User: The target is deoxyuridine 5'-triphosphate nucleotidohydrolase.

Target sequence: METLRVRVRRGVEASDLPLPEPASEHASGADLRSSEAGILQPGEIRAFGTGLSVEIPPGYEFQVRPRSGLALKSGVTVLNTPGTIDADYRGEIRVILYNASRVPFEVRRGDRVAQLVLAPVVRALWDEAECLEETSRQEGGFGSTGVR

Starting minibinder sequence: GLTALQELEVLRAQVVRLYQRPEEVNAAEVADGLMAAFGQLIEETGDEAKIDAFGEEALVLFQAVVAWVVANGQ

Predicted starting complex, target first:
Amino acid sequence: METLRVRVRRGVEASDLPLPEPASEHASGADLRSSEAGILQPGEIRAFGTGLSVEIPPGYEFQVRPRSGLALKSGVTVLNTPGTIDADYRGEIRVILYNASRVPFEVRRGDRVAQLVLAPVVRALWDEAECLEETSRQEGGFGSTGVR
Amino acid sequence: GLTALQELEVLRAQVVRLYQRPEEVNAAEVADGLMAAFGQLIEETGDEAKIDAFGEEALVLFQAVVAWVVANGQ
């Protein structure tokens, strides 16, 4: 698995929290902790700070993704997943949580509320063509005809 | 009763129906069902690979329900 160095600034509100670490040896995501505490009521949407700001190298992005266990056991998920963090963003990483369950959920300071995934970004350079090669799908997108 | 995998198949169909004929489906019940099926799988097996694969699919369905609820009146 390839690694990339990413500079990180830890605010005072997270000074005693560990930096995000992979959940397992081969995990693509690192556990992201809340620097805030609060009770998330059923149906509530609320952003939680992490106290972290990053300098992502050009050509990469971070994505904020849900933890499947948190979502499936507690009904609490990241609303805007994947929450994209562009390489030029220097603000605090915040996690927008949604409680889809019917019970209040307590977020404690230091709880792992999401995962942070570093991903390469490829930008298209357009090569305009007069026509395109035909495929079995052709003009039939959305599962229509065109397969022989 | 149904196994967790059989429940997941039923729930997948309910998510599709939620998007097509929402008057026939209660979104909150589908979300609750996905959570319950995941809990059932954990009780049925200690196989981490099976739990992870199930959880990955269940999460996709769960997010689809959440997206529907947010767009349609929550």

All structures and changes in binding here are computed predictions, not laboratory measurements.

What does the replacement G73→R do in the binder?

Reply: G73 sits in a loop near the binder's end and has no steady contact with the target. With arginine there, predicted affinity increases. R73 forms a hydrogen bond to the backbone of target G43, probably because its long side chain spans a gap that glycine cannot. This mutant becomes the best design so far.

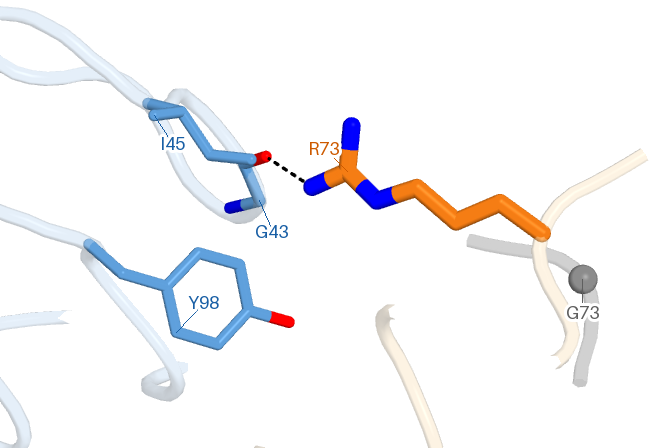
G73→R is shown with target G43, I45 and Y98, with the old side chain in gray, the new one in orange and target residues in blue. Here and below, any dashes link polar atoms that lie close in one sampled model; the description keeps to bonds found in a majority of the models.

User: Building on that, what about M35→Y?

Reply: M35, in the binder's second helix, rests against target L72, S74 and G75. The mutant is predicted to bind much more weakly. It has no reliable placement on the target, so its contacts cannot be read. A flexible methionine may follow this surface in a way that a broad, rigid ring cannot. M35 stays.

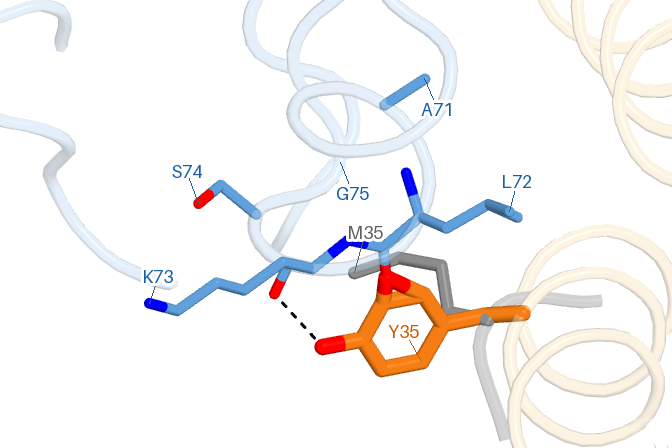
M35→Y is shown with target A71, L72, K73, S74 and G75.

User: How does F38→Y fare?

Reply: F38, a turn farther along that helix, lies against target L72 and K73. Tyrosine raises predicted affinity and is carried forward. Y38 touches the same residues, and binder F62 gains contact with target L72. A small adjustment in packing may be responsible, since no hydrogen bond from the new hydroxyl to the target appears.

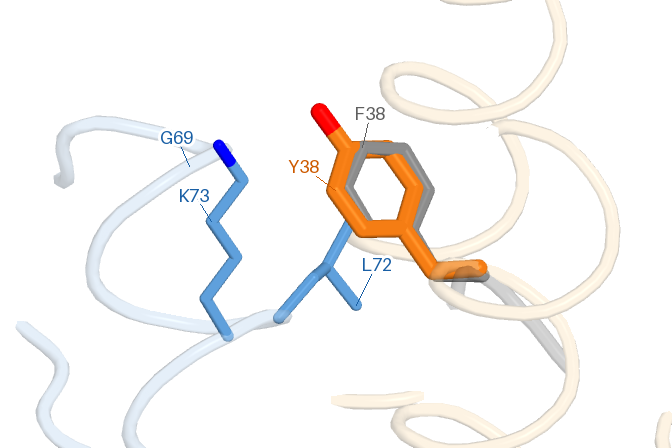
F38→Y is shown with target G69, L72 and K73.

User: And the same exchange in the third helix, F62→Y?

Reply: Binder F62 covers target A71, L72, G75, T77 and A100. Predicted affinity decreases sharply, and the complex cannot be modelled with confidence. The ring is closely surrounded, so an added hydroxyl probably lacks room or is buried without a partner. The design keeps F62.

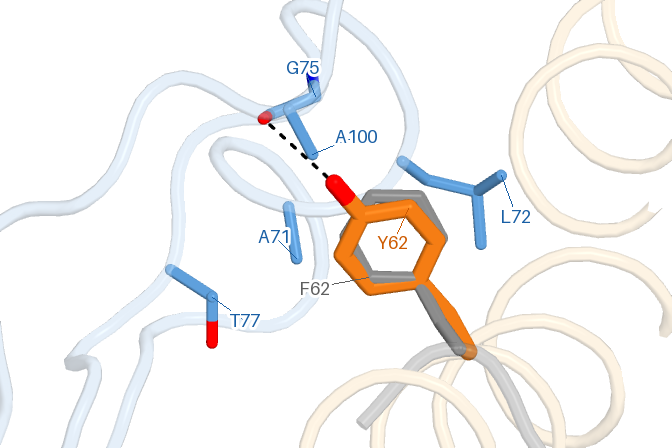
F62→Y is shown with target A71, L72, G75, T77 and A100.

User: What happens with G55→L?

Reply: G55, in the binder's third helix, only grazes target S68 and L72. This mutant is predicted to bind far more weakly than the best design so far, so glycine remains. No dependable bound arrangement emerges. Having no side chain here may let the binder approach the target's helix closely, and leucine could wedge them apart.

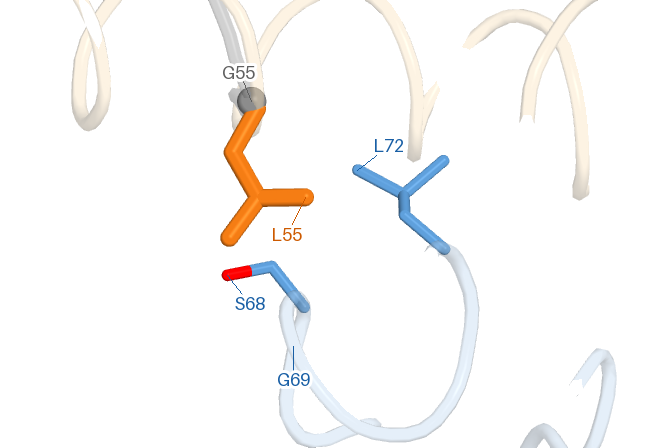
G55→L is laid onto the earlier design's pose, with target S68, G69 and L72.

User: What about A58→M, a turn along?

Reply: Binder A58 sets its methyl group against target L72. With methionine, predicted affinity decreases, and the replacement is dropped. M58 still touches L72 but finds no further partner. Alanine seems to fill the available space already, so the longer chain may only add crowding.

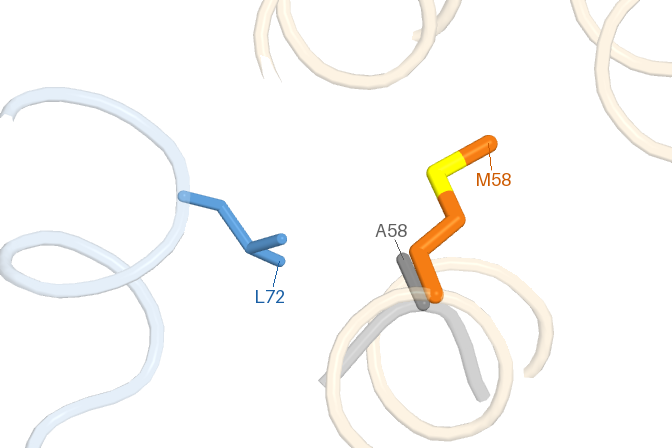
A58→M is shown with target L72.

User: What does I42→K do?

Reply: I42, in the binder's second helix, makes glancing contact with target K73. The lysine mutant is predicted to bind more weakly. K42 brings its positive charge close to that of K73, making repulsion the likely cause. Isoleucine is retained.

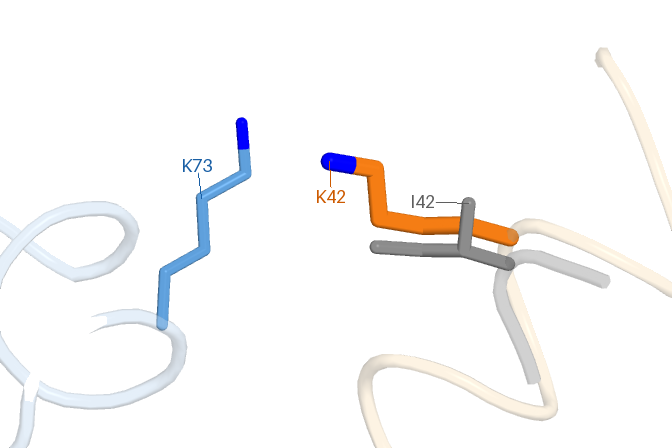
I42→K is shown with target K73.

User: How about D32→E?

Reply: D32, also in the second helix, forms a salt bridge with target R102. Predicted affinity is essentially unchanged. E32 preserves the bridge and also leans against the arginine, suggesting that this flexible partner accommodates either length of acidic side chain. The best design so far keeps D32.

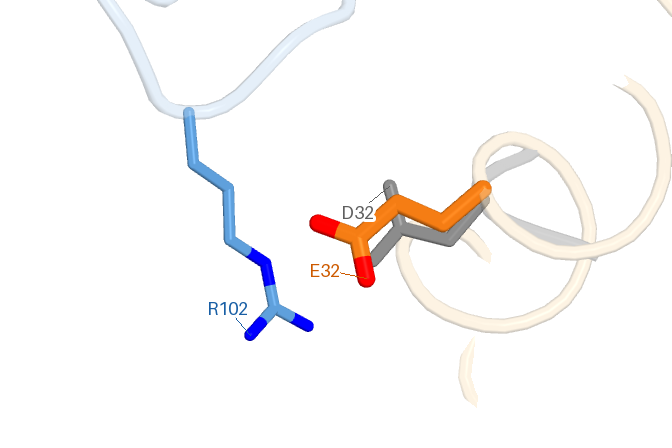
D32→E is shown with target R102.

User: And D32→A?

Reply: The starting point is again the aspartate paired with target R102. This time predicted affinity decreases greatly. A32 has no lasting target contact, and binder V70 also loses its contact with target L79. The charge pair probably helps hold the whole binder in position, so that its removal is felt elsewhere. D32 stays.

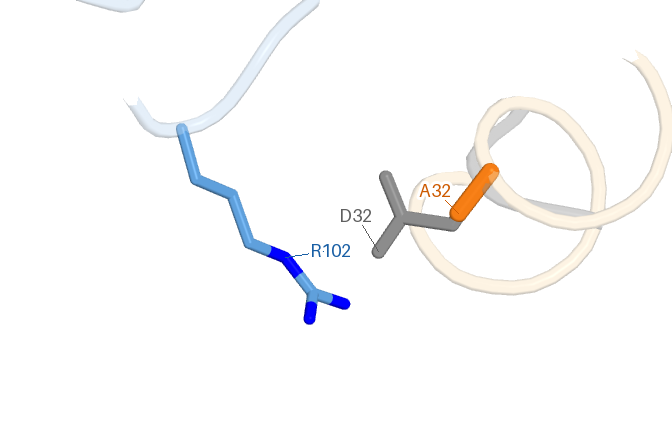
D32→A is shown with target R102.

User: What comes of V69→L?

Reply: V69, late in the binder's third helix, just brushes target Y98. The mutant is predicted to bind about as tightly as the best design so far, and is not adopted. L69 touches Y98 just as lightly, so the extra carbon apparently adds little useful surface.

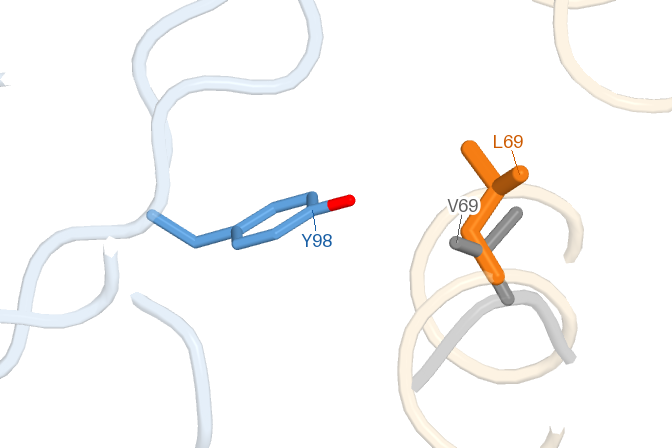
V69→L is shown with target Y98.

User: What about F62→L?

Reply: The binder's phenylalanine lies across target A71, L72, G75, T77 and A100. Leucine leaves predicted affinity about the same. L62 keeps only the contact with A71. Binder M35 trades target S74 for S101, and binder V66 loses target T77. The contacts do not explain why these losses cost so little. Taken with the tyrosine mutant, this suggests that a nonpolar side chain that fits matters more than an aromatic ring. F62 is kept.

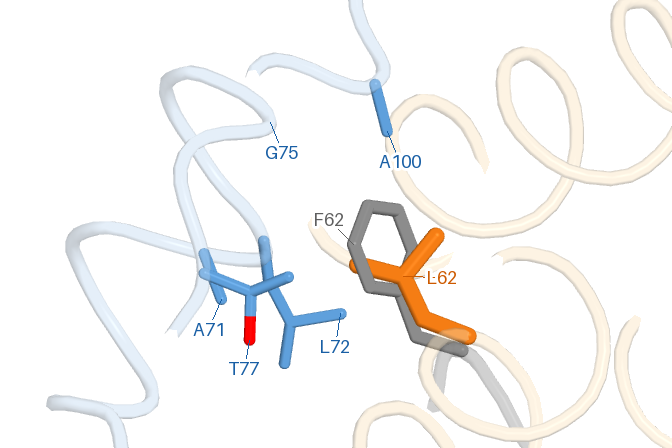
F62→L is shown with target A71, L72, G75, T77 and A100.

User: How does E29→S compare?

Reply: E29, in the binder's second helix, has only marginal contact with target R102. There is no appreciable change in predicted affinity. S29 is similarly peripheral, and the lost charge probably matters little because binder D32 supplies the salt bridge. E29 remains.

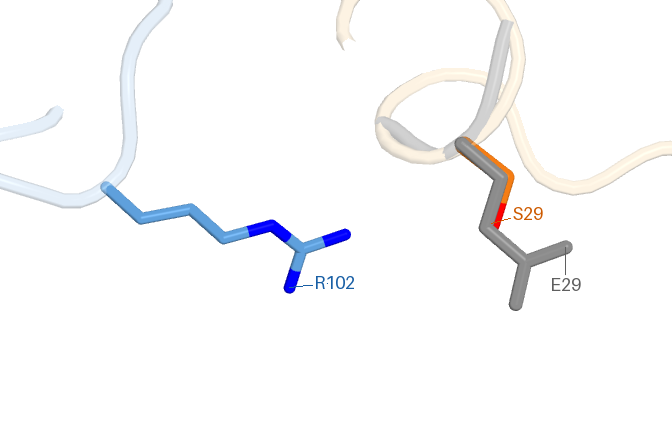
E29→S is shown with target R102.

User: And its neighbour, A28→Q?

Reply: Binder A28 scarcely reaches target R102. The mutant is predicted to bind more tightly and becomes the best design so far. Q28 hydrogen-bonds to the backbone of target A100 and lies along R102. Binder D32 also settles against R102, while M35 shifts from target S74 to S101. Glutamine's length and polar tip seem well suited to the exposed backbone of this target loop.

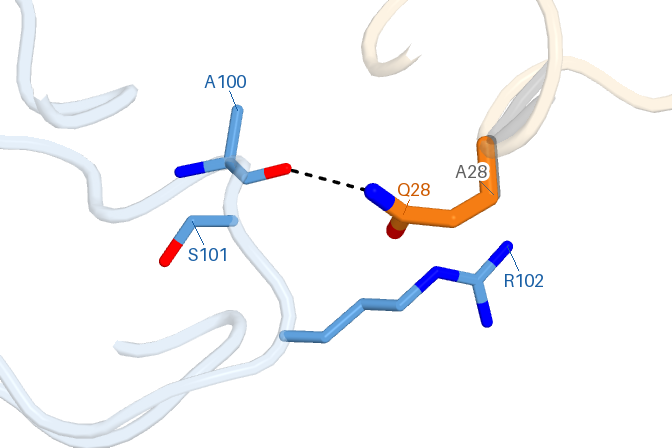
A28→Q is shown with target A100, S101 and R102.

User: What happens with R73→L?

Reply: Binder R73 provides the hydrogen bond to the backbone of target G43. Predicted affinity decreases with leucine. L73 finds no stable partner, binder V70 loses target Y98, and M35 moves from target S101 back to S74. Leucine is shorter and its side chain cannot donate a hydrogen bond, which supports the idea that reach and polarity count here. R73 stays.

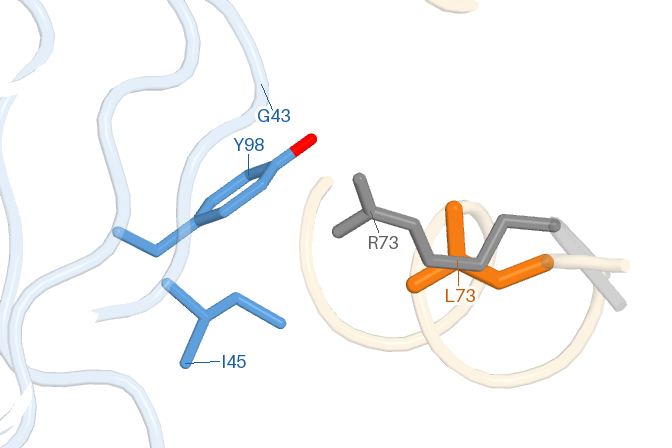
R73→L is shown with target G43, I45 and Y98.

User: What does A31→I do?

Reply: A31, in the binder's second helix, lightly touches target A100. Predicted affinity increases, and isoleucine joins the best design so far. I31 sits firmly against A100, and binder M35 regains target S74. The larger nonpolar side chain probably fills space that alanine leaves empty.

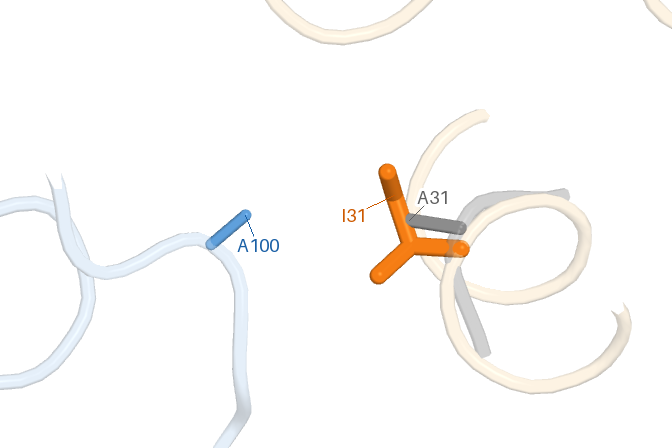
A31→I is shown with target A100.

User: On that design, how does D32→Q fare?

Reply: Binder D32 still holds its salt bridge with target R102. The mutant is predicted to bind more weakly and is set aside. Q32 rests against R102 but has no charge to pair with it. Since glutamate is tolerated while alanine and glutamine both lose ground, the negative charge appears to be what matters most.

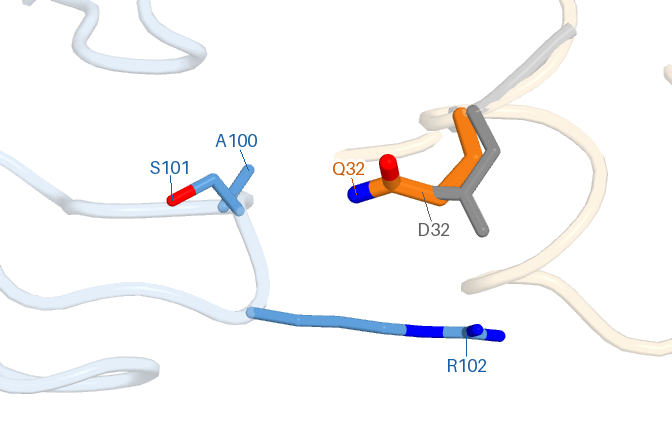
D32→Q is shown with target A100, S101 and R102.

User: What about I42→E?

Reply: Binder I42 is only just in contact with target K73. Predicted affinity holds roughly steady, so I42 is kept. E42 does form a salt bridge with K73, but the attraction may be offset by the cost of drawing both charges away from water. A like charge can evidently hurt at a position where an opposite charge brings no gain.

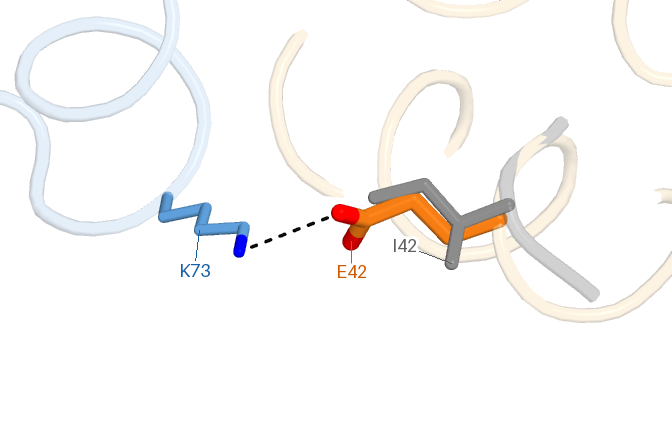
I42→E is shown with target K73.

User: And V66→W?

Reply: V66, in the binder's third helix, nestles against T77 and Y98 on the target's strands. Tryptophan brings a large decrease in predicted affinity. The mutant's position on the target is too uncertain to assign contacts. Most likely the bulky double ring cannot fit where valine does, and V66 remains.

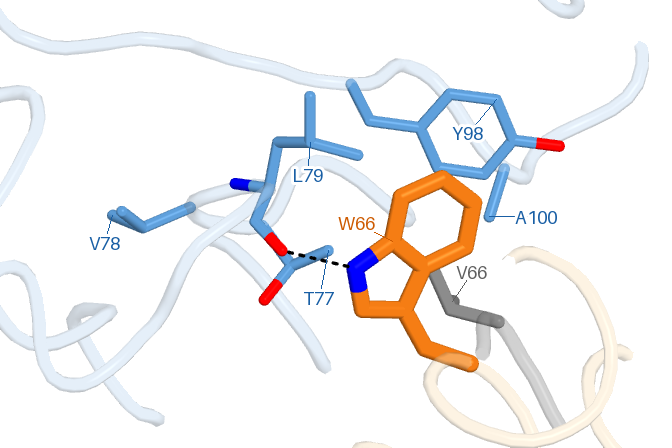
V66→W is shown with target T77, V78, L79, Y98 and A100.

User: Which design comes out best overall?

Reply: It carries A28→Q + A31→I + F38→Y + G73→R. It is predicted to bind much more tightly than the starting design, and its interface is modelled with confidence.

Final sequence: GLTALQELEVLRAQVVRLYQRPEEVNAQEVIDGLMAAYGQLIEETGDEAKIDAFGEEALVLFQAVVAWVVANRQ

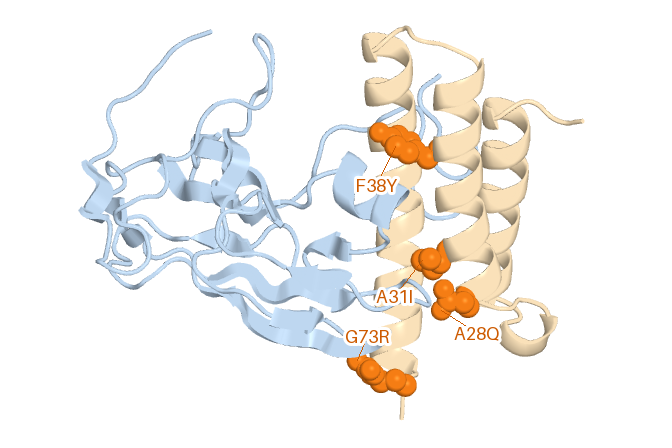
The whole final complex is shown with the target in pale blue, the binder in pale orange and the side chains that differ from the start as orange spheres.

User: What does this target want from a binder?

Reply: The predictions favor a closely fitted, largely nonpolar face around target L72, supplied by binder M35, Y38, A58 and F62. That means a flexible chain at 35, tyrosine over phenylalanine at 38, a small residue at 58, and phenylalanine or leucine at 62. Compact valines continue this face, with V66 on target T77 and Y98, and V70 on Y98. Binder L59 meets target P66 and S68, and Q63 hydrogen-bonds to target T77 and the backbone of V78, although no mutant tests positions 59, 63 or 70.

Around that core, the predictions favor an acidic residue at binder position 32 for target R102, and a larger nonpolar residue such as isoleucine at 31 for target A100. They also favor long polar side chains that reach the target's backbone, as Q28 does at A100 and R73 at G43.

Binder positions 29 and 69 tolerate the replacements tried. The changes to avoid are added bulk at 55, 58 or 66, tyrosine at 35 or 62, a positive charge at 42 beside target K73, and loss of either the negative charge at 32 or the hydrogen bond from 73.